Designing a nanobody against a helical face of YbgF

How do you grip a protein surface where charged and greasy side chains lie side by side? A binder has to cover the hydrocarbon, yet any charge it buries needs a partner to make up for lost water. That is the problem posed by this largely helical site on YbgF, a protein of the bacterial Tol-Pal system.

Here is the target sequence: MMQKASYAEATAAFSDFLQRNPNDSLADNARYWLGESYYARSDYPRAAETFLDAYEKNKTGPKAPDTLLKLGMALGKLDKKKEACASFRELSRSFPNATAQIKDKAAQESQRIGCS

Our starting binder is a nanobody of 116 residues: EVQLQASGGGLVQAGGSLRLSCAASRSLLFIGRAGWYRQAPGKQRELVASIDSDGILKYPDSVKGRFAISRDNAENTVYLQMNSLKPEDTAVYYCNTKDPLGKSFWGQGTQVTVSS

Modelled complex:
């Protein structure tokens, strides 16, 4: 079973990989999982910053819908409702073919925080 | 790092029009607030137009009906259309954006001079 120490090790590993290999073909995935590791540790400010950077570096990549979902969720944890809603709205607008799982979660989170 | 480039200023006669542009180096416009401010010599910087993440527009009474803010997400650009210009509109105009975390970024100003 992986716990807090496991997330800290994952954070360090992804950060080190990105420092050494910022343009590697796996860099987009590594940025996403770095954000996930911050999110799992409840470090929502760093999670949001990491997800925003990941999205900006590849707005059309295969991780972009997942990244927008998590960015919105992290911003929601930071009580930044308007910004979270904008992230979910961008997900719907730009990725109509995202998986049902991602779209359903975005809708659920949008409803929970009161997006209109 | 966010870079903002404002352009489109110049000298124009009263009653004339100008269109200011503010190009952003990142996709700030879909999930944050963008605005135009102006500062005349010896005065405080004042808001002249804003558009938030929901698309809500705001204008002070001094420019309402004469100025129009818009944005082009494909070009990462915010515009300010200024019509029916008056000498009191003479100022340095600045664009401003906020990222989803609430961090503010300012562009270099562009001079607008309205002659009588």

Numbering runs sequentially along each chain, with no antibody scheme. Every structure and effect we discuss is computed by a model rather than measured.

In the starting model, the binder's CDR1 loop lies against target Tyr55, Glu56 and Glu90. CDR2 pairs its Asp52 and Asp54 with target Lys82 and Arg89, and CDR3 rests Pro100 and Leu101 on a patch around target Leu52 and Glu49. Substitutions are always in the binder, and each mutant is compared with the baseline, the best design so far.

We begin with Phe30→Leu/Asp52→Ile/Asp99→Gly/Pro100→Leu, which underperforms in silico. It has no reliable pose, so we can only ask what is put at risk: the ring of Phe30 against target Tyr55, Leu68 and Glu90, the salt bridge from Asp52 to target Lys82, and the fit of Pro100 against target Leu52, Leu75 and Glu83. Any of these could matter.

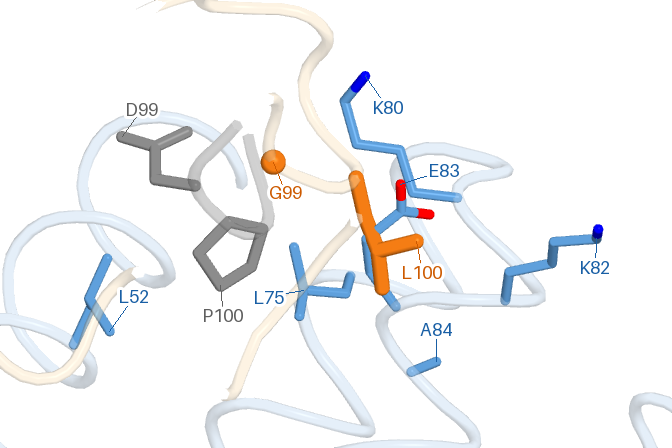
Pro100→Leu and Asp99→Gly laid onto the baseline pose near target Leu52, Leu75 and Glu83, with old side chains gray, new ones orange and target residues blue. Dashes in these pictures mark polar contacts in a single prediction; the discussion ignores those that don't recur across predictions.

Leu29→Ile/Leu57→Thr/Lys98→Arg leaves predicted affinity about where it is. None of the original residues keeps steady contact with the target, which may explain the indifference, although the mutant's own pose is uncertain. The baseline stays.

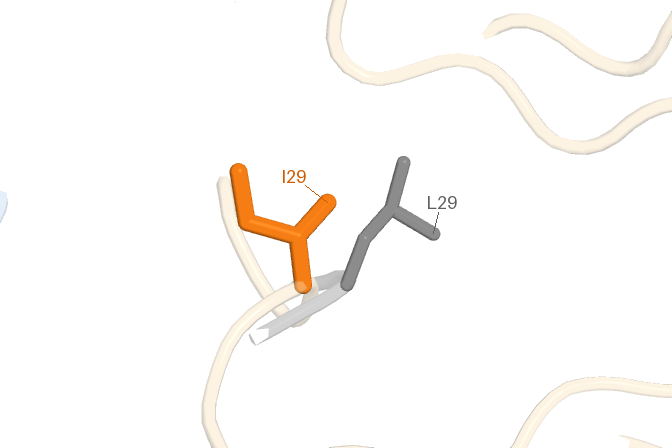
Leu29→Ile, with no target residue near enough to be drawn.

With Ile31→Arg/Ser53→Trp/Gly102→Asp, the computed result is a tie. In the baseline, Ile31 leans on target Ala86, the backbone of Ser53 hydrogen-bonds to target Arg89, and Gly102 grazes target Lys80. Without a trustworthy new pose, we cannot say why such drastic changes make so little difference, and we leave them behind.

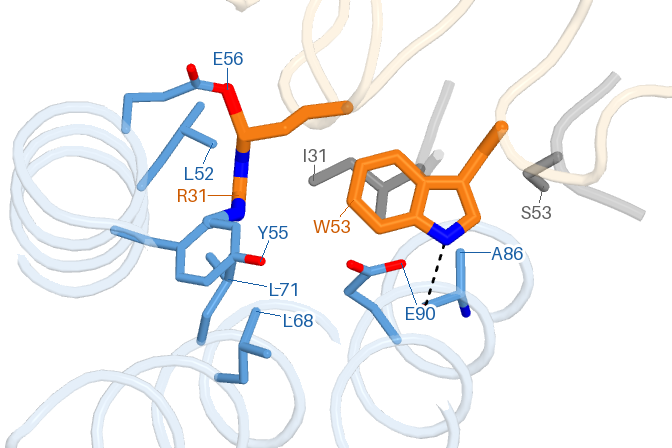
Ser53→Trp and Ile31→Arg, shown with target Tyr55, Ala86 and Glu90.

Pro100→Lys, on its own, is expected to reduce affinity. The model cannot place this mutant with confidence. Lysine might seem a good partner for target Glu83, but the proline also lies against target Leu52 and Leu75, and a compact, uncharged ring that stiffens the loop probably suits that patch better.

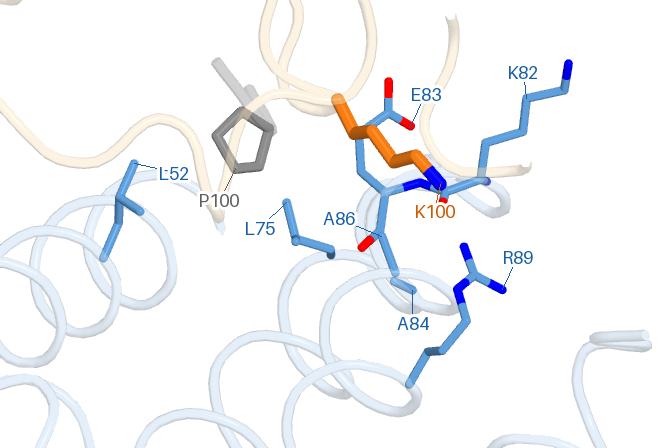
Pro100→Lys laid onto the baseline pose, near target Leu52, Leu75 and Glu83.

Ser27→Val outperforms the baseline in silico by a wide margin. Serine makes a backbone hydrogen bond to target Glu56 and rests against target Lys59, whereas valine only brushes Glu56. The gains appear elsewhere, as binder Ile31 settles against target Glu83 and Ser87. Perhaps the branched valine reshapes CDR1 and helps it sit better. This mutant becomes the baseline.

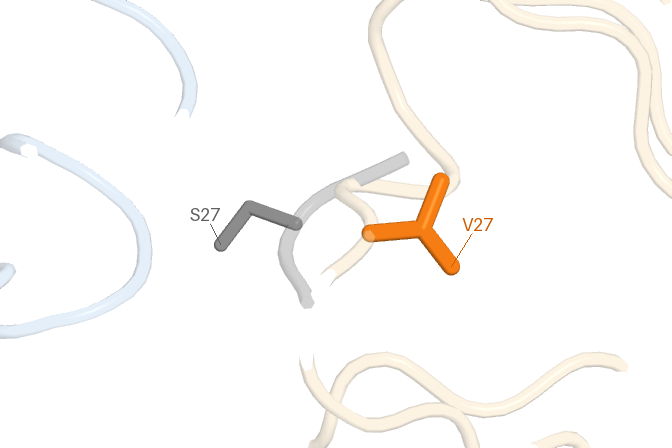
Ser27→Val, with the old binder laid onto the new pose and no target residue close enough to draw.

For Ser53→Lys, the expectation is a large reduction in affinity. The serine's backbone bonds to target Arg89, and the mutant has no dependable pose. One plausible reading is that a positive charge is unwelcome so near target Lys82 and Arg89.

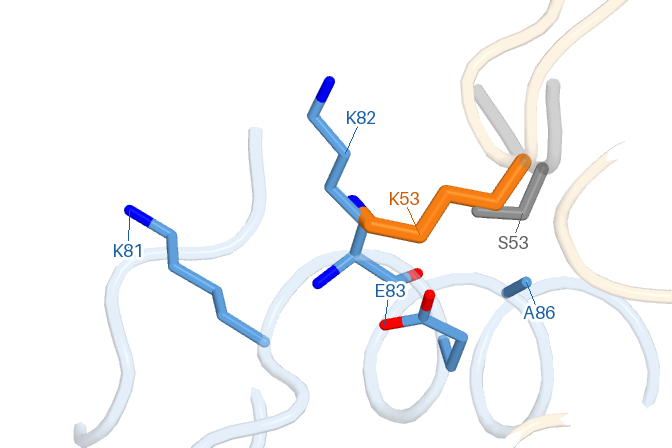
Ser53→Lys laid onto the baseline pose, beside target Lys82, Glu83 and Ala86.

Leu28→Ile/Phe30→Ile/Leu101→Met underperforms heavily in silico. Residue 28 loses its hold on target Tyr55 and Glu56, and residue 30 keeps target Glu90 but lets go of Tyr55. Methionine retains target Glu49 and adds Ala48. The retreat from Tyr55 is the natural suspect, though the substitutions cannot be judged separately.

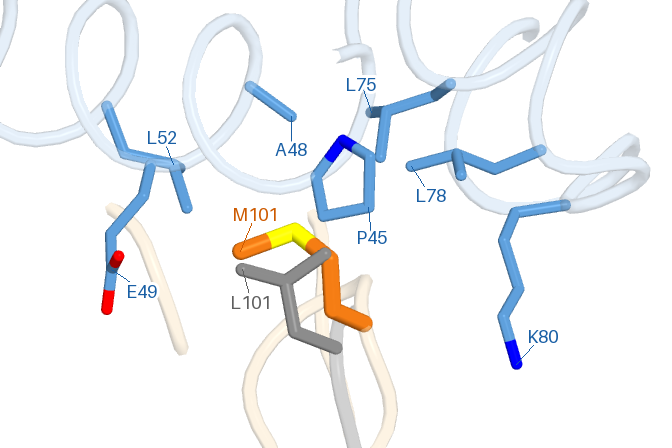
Leu101→Met, with target Ala48, Glu49 and Leu52.

Now take Leu28→Asn, which is expected to reduce affinity sharply. Where leucine presses against target Tyr55 and Glu56, asparagine only skims them, along with Lys59 and Glu90, and binder Ile31 slips off target Glu83. In this setting, the amide seems to give up packing without earning a hydrogen bond in return.

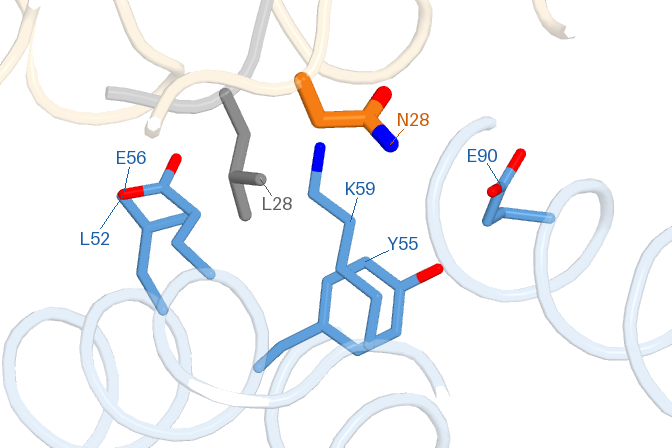
Leu28→Asn among target Tyr55, Glu56, Lys59 and Glu90.

Leu28→Asn/Gly32→His/Ser53→Leu is expected to enhance affinity. This time Asn28 hydrogen-bonds to the backbone of target Leu52 and lies against Glu56. His32, like the glycine before it, makes no steady contact. Leu53 exchanges the backbone bond to target Arg89 for packing on Lys82 and Glu83, whose side chains offer hydrocarbon beneath their charged tips.

Nearby, binder Phe30 reaches target Ala86, Arg33 forms a salt bridge with target Glu83, and Asp54 switches from target Arg89 to Lys82. Since Asn28 alone is harmful in the model, one or both companions must change the balance. We carry all three forward.

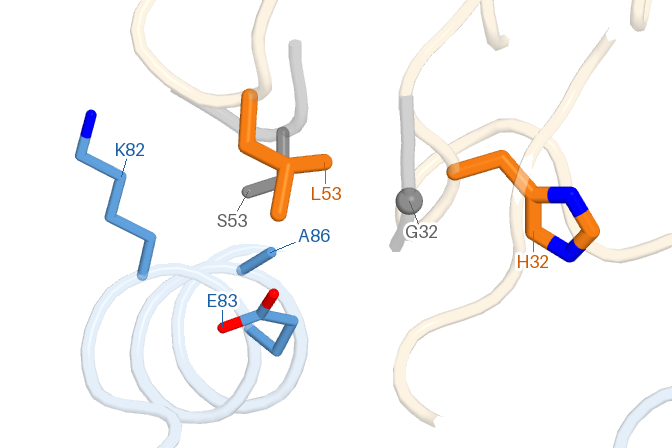
Ser53→Leu and Gly32→His, with target Lys82, Glu83 and Ala86.

Asn28→His/Ile31→Thr/Leu53→Ile/Asp54→Thr brings a steep drop in expected affinity. No convincing pose emerges. The mutant disturbs the Asn28 hydrogen bond, shrinks the side chain lying on target Glu83 and Ser87, reshapes residue 53 and removes an acid paired with target Lys82, so the blame may well be shared.

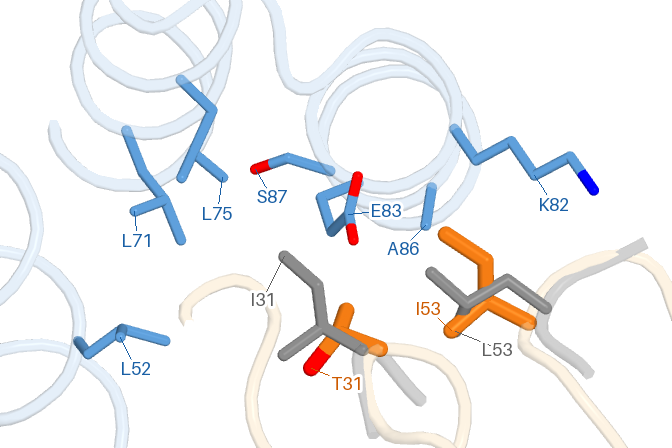
Leu53→Ile and Ile31→Thr laid onto the baseline pose, near target Lys82, Glu83 and Ser87.

Arg26→Lys/Phe30→Asn/Arg33→Asp performs about level with the baseline in silico. Lys26 has a lighter touch on target Glu56. Asn30 gives up the ring's packing on target Tyr55, Leu68 and Ala86 but hydrogen-bonds to Glu90, while binder Asn28 now bonds to Tyr55. Losing Arg33 removes both a salt bridge to target Glu83 and an awkward approach to the like-charged Lys82. Gains and losses may cancel, and the baseline is unchanged.

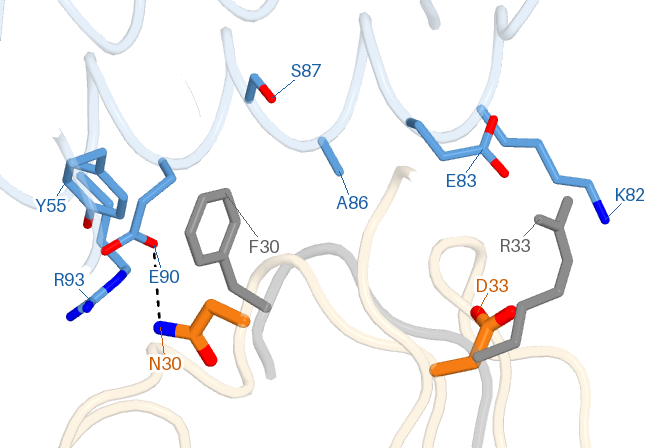
Phe30→Asn and Arg33→Asp, with target Tyr55, Lys82, Glu83 and Glu90.

The single substitution Asp52→Gln strongly underperforms in silico. Aspartate forms a salt bridge with target Lys82, while the longer, neutral glutamine finds no lasting contact. Polarity alone is apparently insufficient, and a well-placed negative charge seems to be what counts.

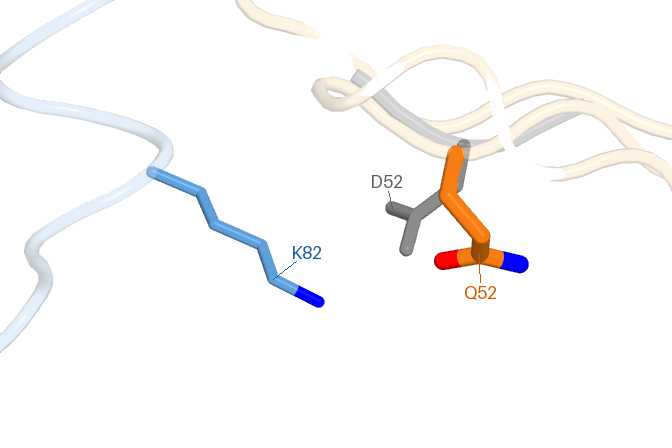
Asp52→Gln beside target Lys82.

Arg33→Thr/Asp52→Gly/Leu53→Phe/Leu101→Glu is expected to reduce affinity greatly. Its pose is unresolved, but the salt bridges from residues 33 and 52 to target Glu83 and Lys82 are no longer possible. A bulky ring also replaces Leu53, and an acid arrives where Leu101 meets target Ala48 and the acidic Glu49. Each is a plausible cost.

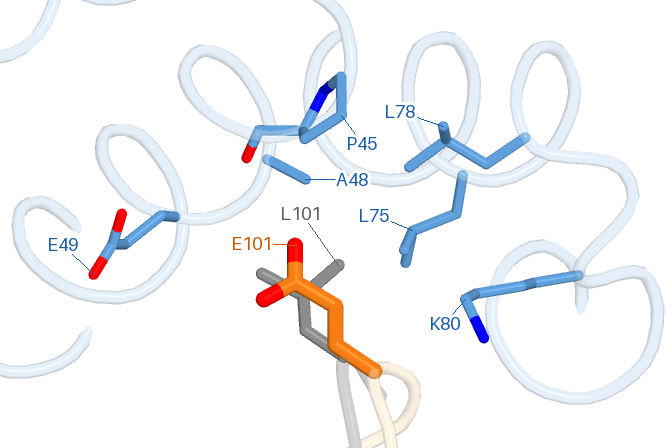
Leu101→Glu laid onto the baseline pose, near target Ala48, Glu49 and Lys80.

What about Leu101→Val? It underperforms in silico. Leucine lies against target Ala48 and Glu49, but valine leaves both and merely grazes Lys80. It is still hydrophobic, so the likely difficulty is its shorter reach.

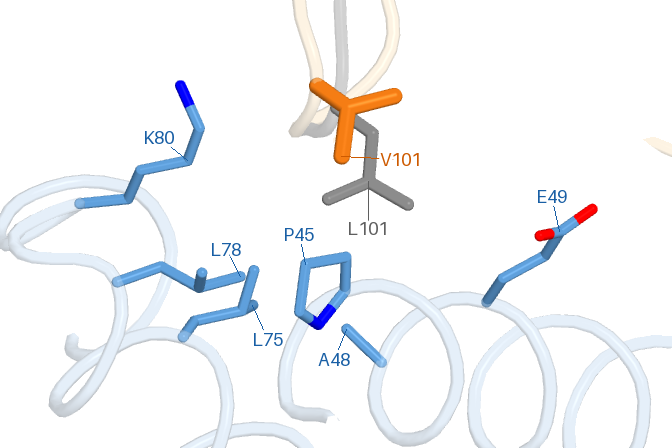
Leu101→Val, with target Ala48, Glu49 and Lys80.

Expected affinity falls a long way with Arg26→Tyr/Phe30→Val/Asp54→Asn. The model offers no firm pose. Arg26 no longer supplies a positive charge beside target Glu56, and Asn54 cannot form a salt bridge with target Lys82. Valine has neither phenylalanine's breadth nor a polar group for target Glu90. We cannot tell which matters most.

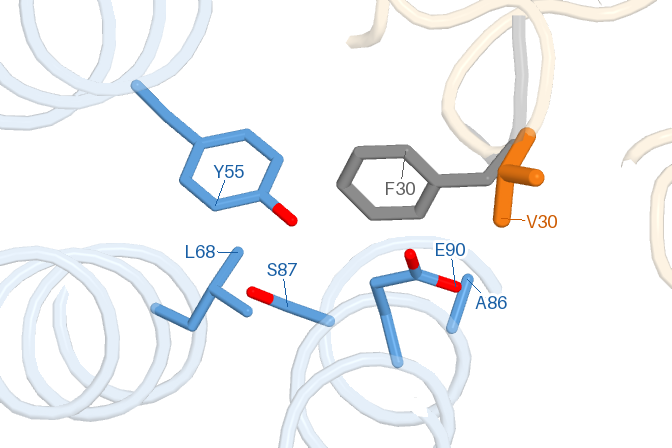
Phe30→Val laid onto the baseline pose, among target Tyr55, Leu68, Ala86 and Glu90.

Phe30→Asn/Ala34→Thr/Ile56→Thr/Leu101→Ile outperforms the baseline in silico. Asn30 again trades broad aromatic packing for a hydrogen bond to target Glu90. Binder Asn28 now packs on and bonds to target Tyr55, and adds a backbone bond to Glu56. Ile101 keeps target Ala48 and Glu49 and extends to Leu52.

Neither threonine has a steady contact, nor did the residues they replace. Some contacts disappear, including binder Ile31 on target Ser87 and a backbone bond from Pro100 to target Lys80. The polar network and fuller CDR3 packing may outweigh these, but the credit belongs to the whole set, which becomes the baseline.

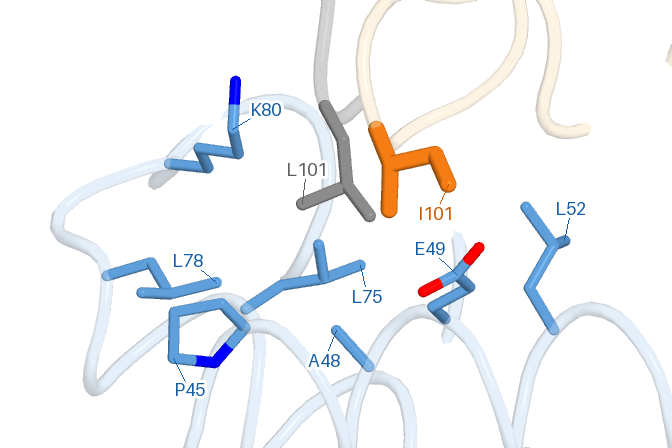
Leu101→Ile, with target Ala48, Glu49 and Leu52.

Asn28→Pro/Leu53→Ile/Pro100→Ile is expected to reduce affinity substantially. Pro28 touches target Tyr55 and Lys59 but loses the hydrogen bonds to Tyr55, Glu56 and Glu90. Ile53 keeps leucine's packing without its backbone bond to target Arg89, and the salt bridges from binder Arg33 and Asp54 vanish. Ile100 actually adds target Leu71 to proline's contacts, but extra packing does not seem to repay the lost polar interactions.

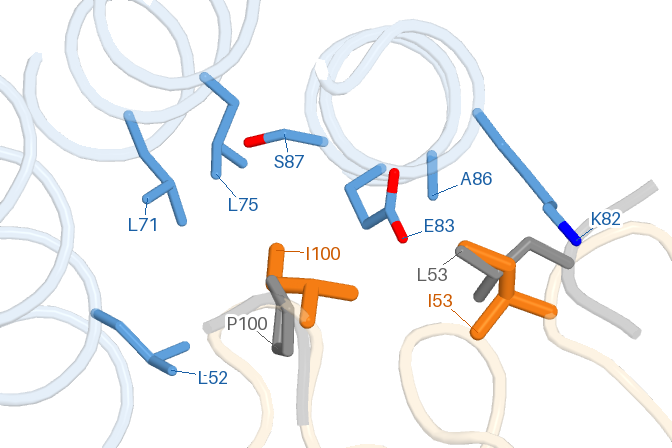
Pro100→Ile and Leu53→Ile, with target Leu52, Leu71, Leu75, Lys82 and Glu83.

Asn30→Phe/Ile31→Gln/Arg33→Ile/Pro100→Leu underperforms by a large margin in silico. Phe30 rests on target Arg93 instead of bonding to Glu90. Gln31 bonds to target Glu90 and the backbone of Ala86, but leaves Tyr55, and binder Asn28 loses Tyr55 and Glu56. Ile33 cannot pair with target Glu83, and Leu100 misses target Leu52. The new hydrogen bonds apparently cannot offset losses across both loops.

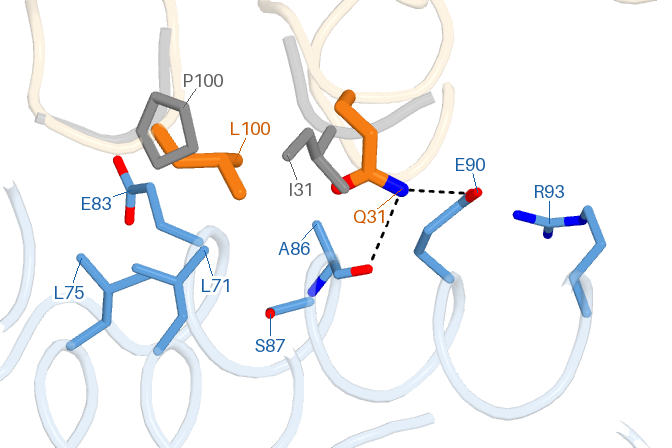
Pro100→Leu and Ile31→Gln, with target Leu75, Glu83, Ala86 and Glu90.

The best design therefore carries Ser27→Val/Leu28→Asn/Phe30→Asn/Gly32→His/Ala34→Thr/Ser53→Leu/Ile56→Thr/Leu101→Ile. It far outperforms the starting nanobody in silico, and its interface is predicted with confidence, though real binding remains unknown.

Its sequence is: EVQLQASGGGLVQAGGSLRLSCAASRVNLNIHRTGWYRQAPGKQRELVASIDLDGTLKYPDSVKGRFAISRDNAENTVYLQMNSLKPEDTAVYYCNTKDPIGKSFWGQGTQVTVSS

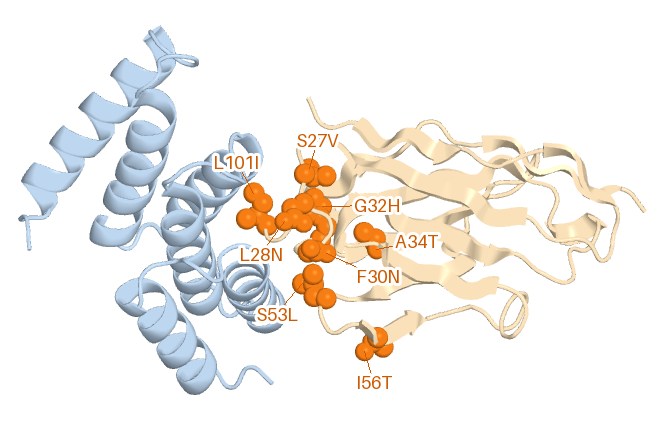
The whole final complex, with the target pale blue, the binder pale orange and side chains that differ from the start as orange spheres.

So what does this target want? Around its Tyr55, Glu56 and Glu90, the predictions favor a CDR1 with valine at 27 and small hydrogen-bonding amides at 28 and 30, supported by packing from Ile31 and a bond from His32 to Glu56. Those amides depend on context: Asn28 alone lowers expected affinity, and Asn30 is never tested alone.

Around target Lys82 and Glu83, the predictions favor complementary charges, above all the binder's Asp52, joined by Asp54 and Arg33, with Leu53 covering the side-chain stems. On the patch formed by target Ala48, Glu49, Leu52 and Leu75, they favor proline at binder position 100 and a hydrophobic residue of isoleucine's reach at 101.

The clearest things to avoid, according to the model, are neutralizing Asp52, placing lysine at 53 or 100, and shortening 101 to valine.